Mutating a nanobody against a bacterial protein-tyrosine-phosphatase

The target is a protein-tyrosine-phosphatase from Gammaproteobacteria.

Target sequence: MFNNILVVCIGNICRSPIGEEILKQALPAKNVTSAGLGALVDKPADENSVTVSANNNLDLTNHVARQITTKMIADNDLILVMEKGHIDAITKLAPAARGKTMLYGHWINKEIPDPYKQSLEAFEHVYGLIDKSAKEWIKRL

Starting nanobody sequence: EVQLVESGGGLVQAGGSLRLSCVASGIIFGFEWAAWYRQPPGNERDWVATIFGDDTTYADSVKGRFTVSRDNAKNTLYLQMNSLEPEDTATYYCWDLGRNIWGQGTLVTVSS

This is the structural model for those sequences.
């Protein structure tokens, strides 16, 4: 049973805050957090992520970006990343974590692209992928 | 395909300085979002510093001693390492987060 779940993207401002919050709301008994591989430490979620999330009844306004550490990787039972290259990055940081690192979009067989600096419509598309992926994880977690 | 090549590593005495370079081959766009990681001998790879636009962030262990910067005209990322300590001994890797590619690494050895 996976109790501690870490959602990871690059900056911890666009994708992983959405992924964190959807799972956190749906799975209140789990400890869901997020971090970034090259995080914009202490910055809030991207304003477009906040906007698209608010339109879907998710509040990201309390999010504070944080840099992933080897302790965070060790302390979590499941690590959910956005792109296949992020699996490789986690494995380079902590080889033992490869067996617990999966794509957030694993069950829909999709990577979740980075919408950074793109239009609100790109953020809406990414939100849809994250939401669809999270619904599949919720069934299994 | 873009490739990253680190250079500038070597043997240095404690208290000394080194500047590492990471040059992106191919298309010259510069580094928008990049990081330095390091792997001490026998250990896992650790985060050192991130640069994004005008923002920089550093691991606590290097804050005040290391500075990340870039030169867009040369498509090069730099890590200036001052007041080096033996604990800074590691292979240093650059990572272009925007393109999701890693360099091959450059070894820094700090002797006491």
């Amino acid at each position: 049973m996976f109790n501690n779940i870490l959602v990871v993207c690059i900056g911890n401002i666009c994708r992983s805050p959405i992924g964190e919050e959807i799972l956190k709301q749906a799975l209140p008994a789990k400890n869901v957090t997020s971090a970034g591989l090259g995080a914009l430490v202490d910055k809030p979620a991207d304003e477009n992520s906040v906007t698209v999330s608010a339109n879907n009844n998710l509040d990201l306004t309390n999010h504070v970006a944080r840099q992933i550490t080897t302790k965070m990787i060790a302390d979590n039972d499941l690590i959910l990343v956005m792109e296949k290259g992020h699996i490789d990055a986690i494995t380079k940081l902590a080889p033992a974590a490869r067996g617990k690192t999966m794509l957030y979009g694993h069950w829909i067989n999709k990577e979740i692209p980075d919408p950074y600096k793109q239009s609100l419509e790109a953020f809406e598309h990414v939100y849809g992928l994250i939401d669809k992926s999270a619904k599949e994880w919720i069934k299994r977690l | 395909e873009v490739q990253l090549v680190e250079s500038g590593g070597g043997l240095v005495q404690a208290g000394g300085s080194l500047r590492l370079s990471c040059v992106a081959s191919g298309i010259i766009f510069g580094f928008e979002w990049a990081a330095w990681y390091r792997q001490p001998p026998g250990n896992e790879r650790d985060w050192v510093a991130t640069i994004f636009g005008d923002d920089t962030t550093y691991a606590d262990s290097v804050k005040g001693r290391f500075t990340v910067s870039r030169d867009n005209a040369k498509n090069t990322l730099y890590l200036q390492m001052n007041s080096l300590e033996p604990e800074d001994t590691a292979t240093y890797y650059c990572w272009d987060l925007g393109r999701n590619i890693w360099g091959q690494g450059t070894l820094v050895t700090v002797s006491s």

All structures and binding effects here are computed rather than measured, and they may be mistaken.

We begin with R99L, in CDR3, where the nanobody's Arg99 has no lasting contact with the target. The variant is predicted to perform worse than the starting design, which remains the reference. No reliable binding mode emerges with the leucine, and the contacts do not explain why.

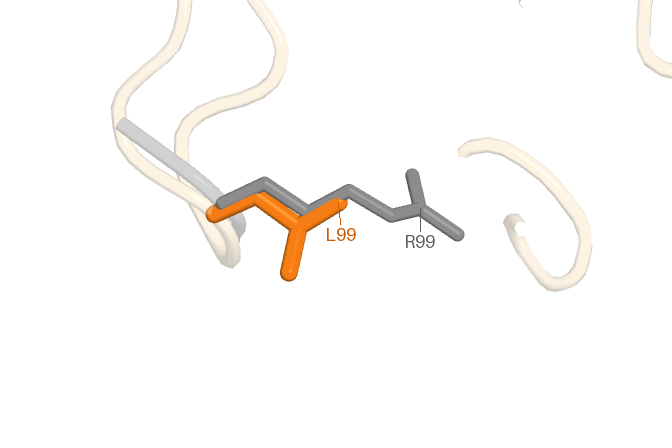
R99L, with the old side chain gray and the new one orange; target residues, blue in the close-ups, are too distant to appear here. Each close-up shows one of several predicted models, with close polar atoms joined by dashes; the text goes by what most predictions agree on, which may be fewer bonds.

W33I changes a CDR1 tryptophan that lies against the target's Ile10, Gly11 and Leu40 and hydrogen bonds to the backbone of Gly38. Here the mutation raises predicted binding, and the variant becomes the reference. Ile33 only grazes target Ile10, but CDR2 gains contacts: Phe52 meets target Gly11, Asp55 meets target Leu40, and Thr57 hydrogen bonds to the backbone of target Ala39. Framework Arg45 loses its contact with target Leu93. Removing the bulky indole probably lets CDR2 settle closer.

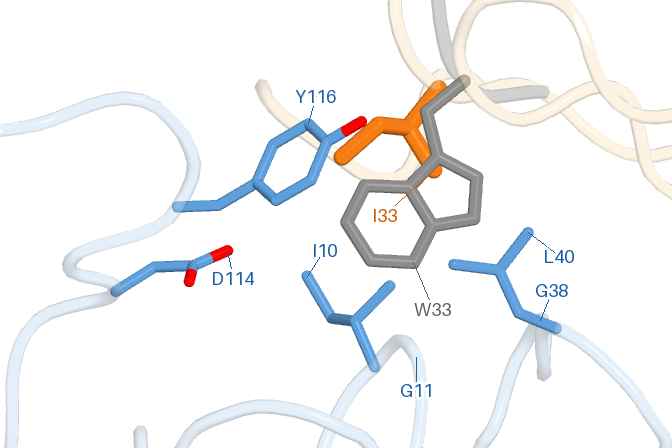
W33I beside target Ile10, Gly11, Gly38 and Leu40.

G30N gives a side chain to a CDR1 glycine that makes no consistent target contact. Grafting it onto the reference leaves the modelled grip about the same, and it is set aside. Asn30 finds no partner either.

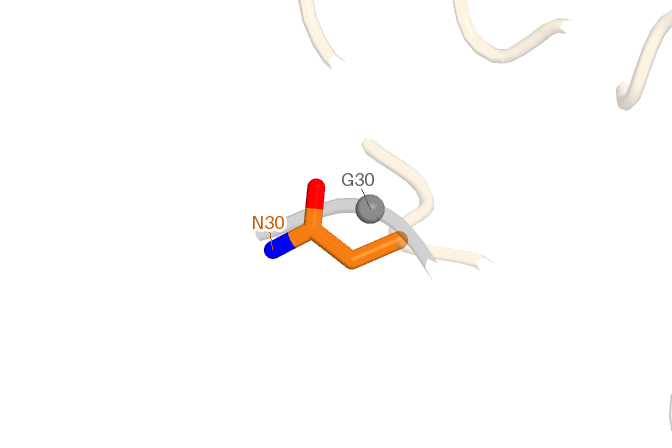
G30N, with no target residue near enough to draw.

F52W+L97Y enlarges two residues: CDR2 Phe52, which rests on target Gly11, Leu40 and Tyr116, and CDR3 Leu97, which rests on target Ile10 and Leu37. The pair is predicted to make a poorer binder than the reference and is dropped. Trp52 keeps the old contacts, adds target Ile10 and hydrogen bonds to Tyr116, while Tyr97 retains target Ile10 but loses Leu37. Either that lost packing or crowding by the larger rings could outweigh the gains.

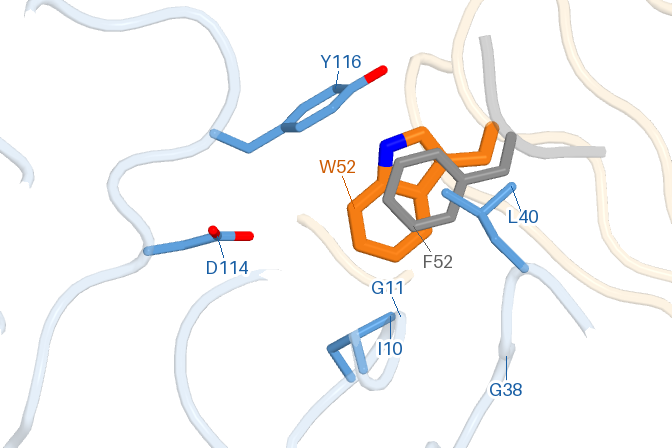
F52W among target Ile10, Gly11, Leu40 and Tyr116.

F52T+T57M shrinks the same phenylalanine and replaces CDR2 Thr57, which touches target Val41 and bonds to the Ala39 backbone. For predicted binding, the combination is strongly detrimental, so the reference stands. The variant cannot be placed on the target with confidence. Threonine may be too small and polar to stand in for the ring, and methionine lacks the hydroxyl at 57, but the two effects cannot be separated.

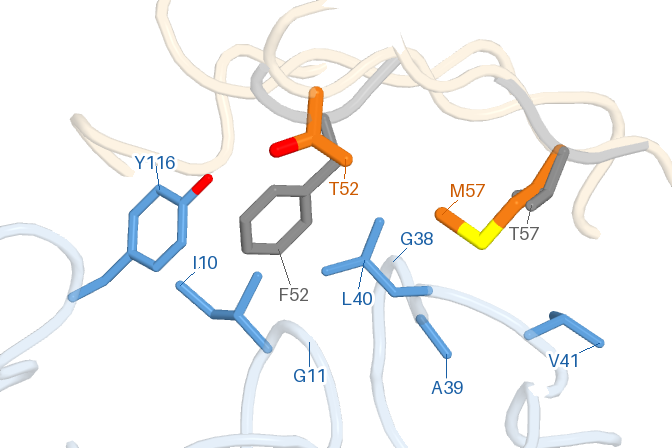
F52T+T57M laid onto the reference's pose, near target Gly11, Ala39, Leu40, Val41 and Tyr116.

F52Y adds just a hydroxyl to the ring lying on target Gly11, Leu40 and Tyr116. Its computed effect on binding is favorable, and it joins W33I in the reference. Tyr52 preserves those contacts and also reaches target Ile10, so the benefit plausibly comes from covering this largely nonpolar patch more fully.

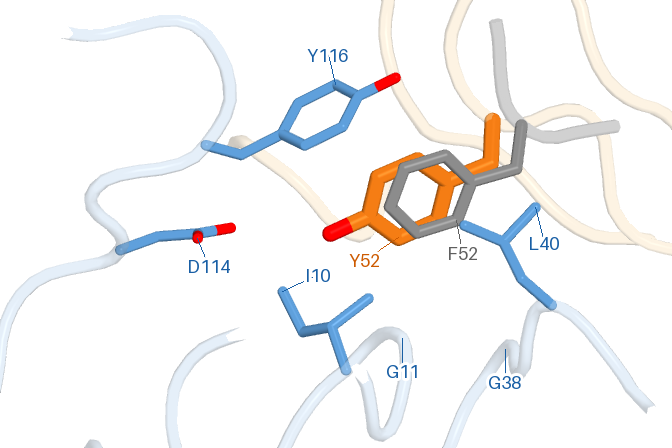
F52Y with target Ile10, Gly11, Leu40, Asp114 and Tyr116.

I33K+T57A alters the nanobody's Ile33, now leaning on target Tyr116, and its Thr57, which contacts target Leu40, Val41 and the Ala39 backbone. This variant is predicted to outperform the reference and replaces it. Lys33 forms a salt bridge with target Asp114, while Ala57 keeps only target Leu40. The nanobody's Tyr52 gains hydrogen bonds to target Asp114 and, through its backbone, to Tyr116. Against that, its Glu32 loses a salt bridge to target Lys117, and its Arg45 approaches the like-charged target Lys92. Pairing with the aspartate is an attractive explanation, although neither mutation is tested alone.

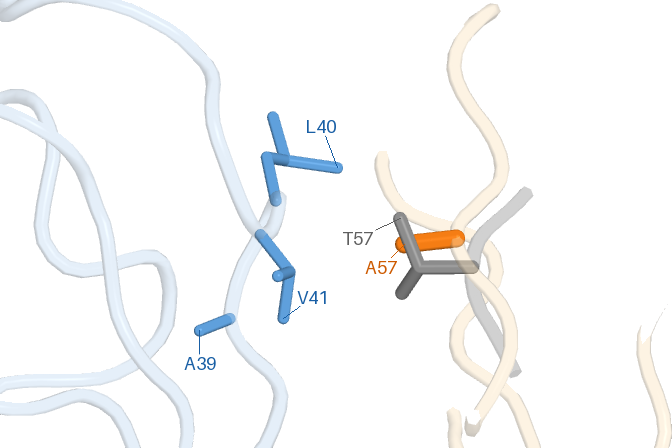
T57A next to target Ala39, Leu40 and Val41.

I28P puts proline in place of a CDR1 isoleucine with no persistent target contact. Here predicted binding holds roughly steady, and the reference is kept. Pro28 also stays out of the interface, and the loop appears to tolerate its stiffer backbone.

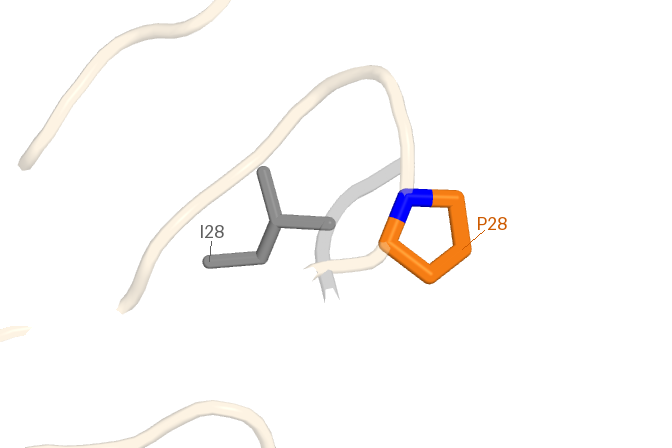
I28P, with no target residue within drawing range.

F29H changes the neighboring Phe29, which likewise does not engage the target. Adding it to the reference makes little difference to the computed grip, so it is not retained. His29 picks up no contact, which probably explains why a more polar ring matters so little.

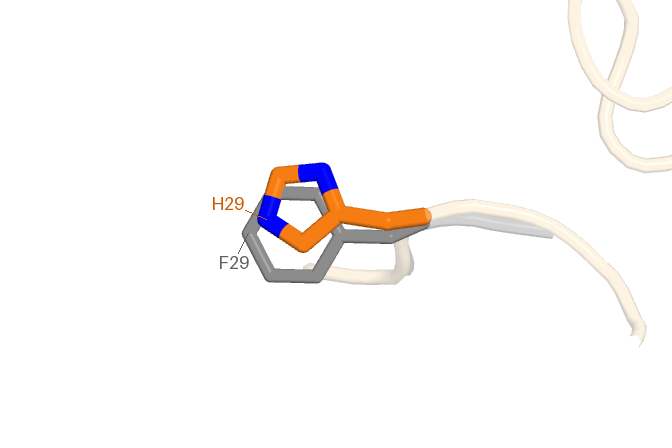
F29H, with the target too far away to show.

L97K+N100L changes two CDR3 residues. Leu97 sits against target Ile10 and Leu37, and Asn100 lies on target Gly85 and hydrogen bonds to its backbone. The pair is predicted to leave a far poorer binder than the reference and is discarded. No dependable complex is obtained. One mutation brings charge to a hydrophobic patch and the other removes a hydrogen-bonding amide, so either could be costly.

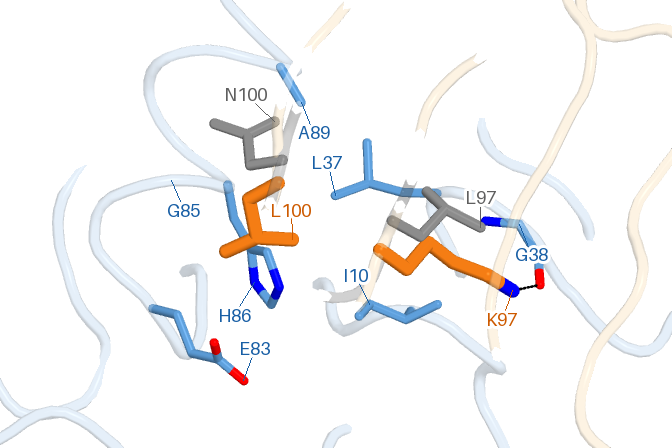
L97K+N100L near target Ile10, Leu37, Glu83 and Gly85.

G30N+Y52I revisits the noncontacting CDR1 glycine and replaces the nanobody's Tyr52, which covers target Ile10, Gly11, Leu40 and Tyr116 and hydrogen bonds to Asp114 and Tyr116. For modelled binding this is beneficial, and both mutations enter the reference. Ile52 keeps the packing against target Leu40 and Tyr116 and its backbone bond to Tyr116, while Asn30 remains unengaged. The nanobody's Glu32 regains the salt bridge to target Lys117 as its Asp54 loses one, and its Leu97 reaches target Gly38. Since G30N alone was neutral on an earlier reference, Y52I is the likelier cause. With Lys33 already paired to target Asp114, the hydroxyl may be dispensable, and a compact side chain may let the loops seat better.

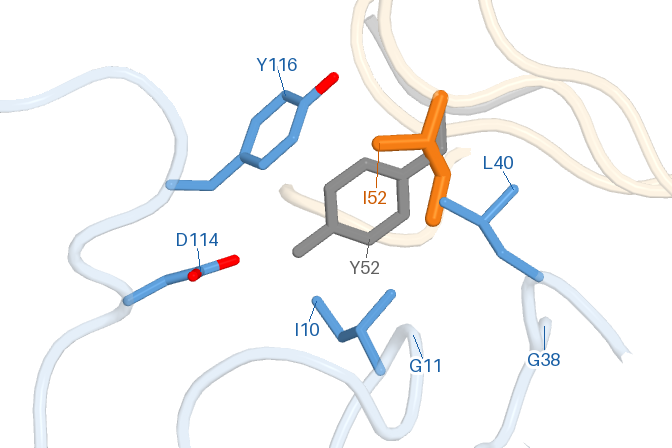
Y52I beside target Ile10, Gly11, Leu40, Asp114 and Tyr116.

F29H is tried again on this new background, where the nanobody's Phe29 still has no stable target contact. The variant is predicted to perform on par with the reference, which stays. His29 again finds no partner, even with asparagine next door.

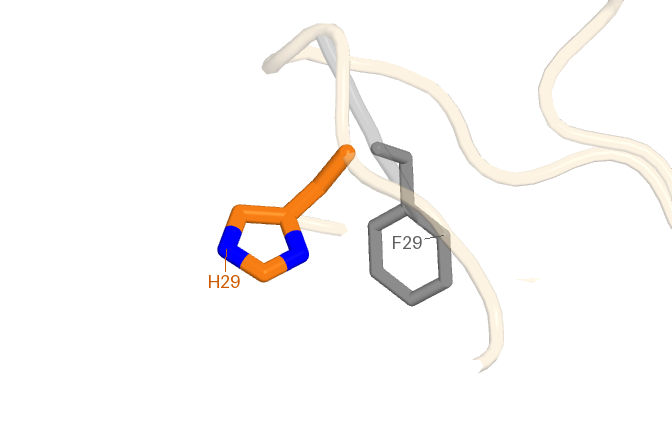
F29H on the updated reference, with no target residue close enough to appear.

L97K by itself replaces the CDR3 leucine now nestled against target Ile10, Leu37 and Gly38. Here predicted binding falls sharply, and the leucine is kept. The variant has no well-defined bound position, most likely because the charged amine is poorly accommodated on this nonpolar surface. This mutation could therefore account for the L97K+N100L result, leaving the effect of N100L unknown.

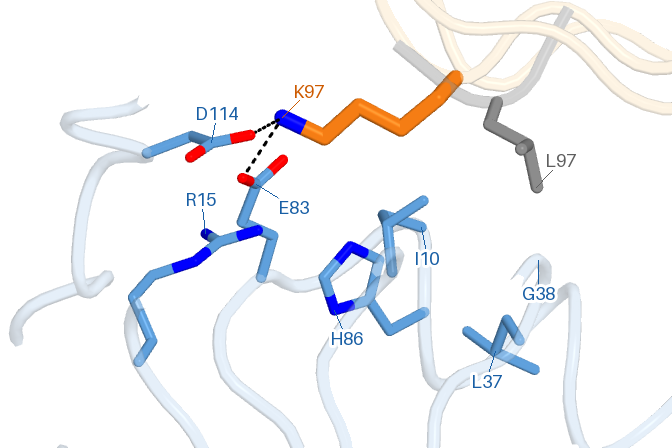
L97K among target Ile10, Arg15, Leu37, Gly38 and Glu83.

I52M swaps the branched CDR2 side chain on target Leu40 and Tyr116 for a longer, flexible one. Grafted onto the reference, it leaves the expected grip essentially unchanged, and isoleucine stays. Met52 keeps the packing and backbone bond and adds target Gly11, while the nanobody's Gly53 gains a backbone hydrogen bond to target Tyr116. The cost of ordering methionine may cancel these additions.

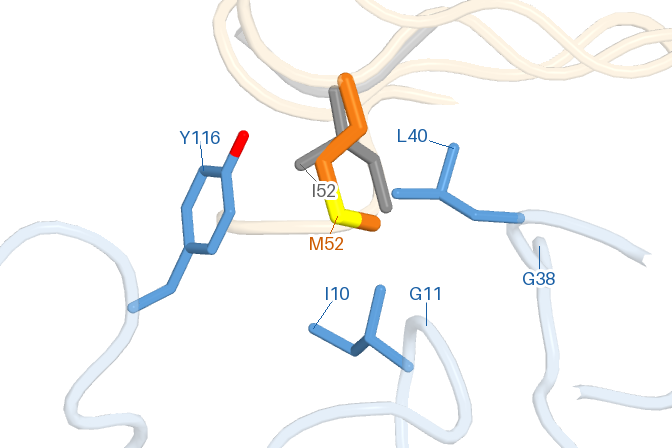
I52M with target Gly11, Leu40 and Tyr116.

G53V replaces a CDR2 glycine that only brushes target Tyr116 and Lys117. Its predicted effect on binding is unfavorable, and the reference is unchanged. Val53 presses against both residues and the nanobody's Asp55 gains a hydrogen bond to target Tyr116, but its Glu32 loses the salt bridge to target Lys117. The valine may disturb that pairing or strain a turn suited to glycine.

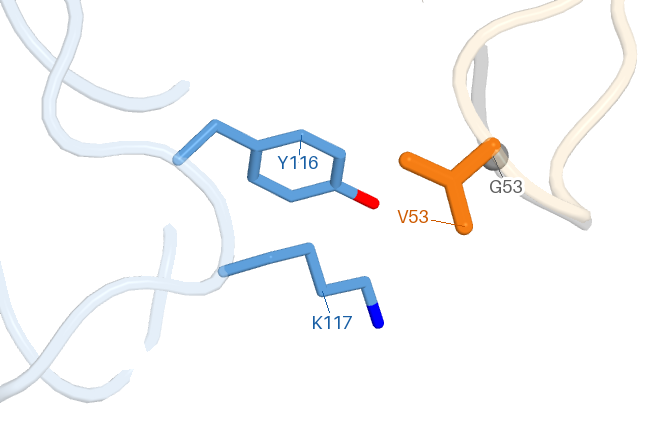
G53V next to target Tyr116 and Lys117.

The best design is thus the G30N+Y52I variant, which carries G30N+W33K+F52I+T57A relative to the start. It is predicted to bind far better than the starting nanobody, and its interface is modelled with confidence.

Final sequence: EVQLVESGGGLVQAGGSLRLSCVASGIIFNFEKAAWYRQPPGNERDWVATIIGDDTAYADSVKGRFTVSRDNAKNTLYLQMNSLEPEDTATYYCWDLGRNIWGQGTLVTVSS

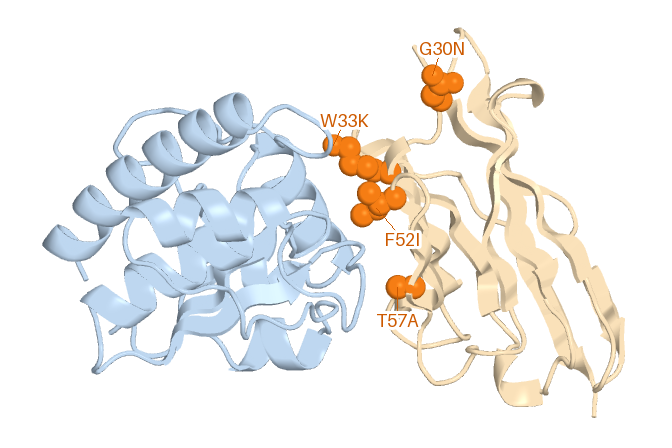
The final complex, with the target pale blue, the nanobody pale orange and the side chains that differ from the start as orange spheres.

The predictions favor a binder that covers the target's nonpolar loop residues with well-fitted hydrophobic side chains. Leu97 suits target Ile10, Leu37 and Gly38. At position 52, facing target Leu40 and Tyr116, isoleucine and methionine do about equally well in the final background, with Ala57 also touching Leu40. Around this patch the favored design carries complementary charges: Lys33 for target Asp114, Glu32 for target Lys117 and Asp55 for target Lys43.

Other nanobody residues support the modelled interface but are never tested individually. Framework Tyr37 hydrogen bonds to target Gln67 and the Leu37 backbone, Trp47 lies on target Val41 and Gln67, and Trp102 on target Lys92. In CDR3, Trp95 covers target Leu37 and Ala89, and Asn100 bonds to the backbone of target Gly85.

The predictions argue most clearly against lysine at binder position 97, and also against tryptophan at 33, valine at 53 and leucine at 99, while the single mutations at 28 to 30 offer little. They do not reward extra contacts as such, and seem to prefer side chains that let the neighboring residues pack and pair well.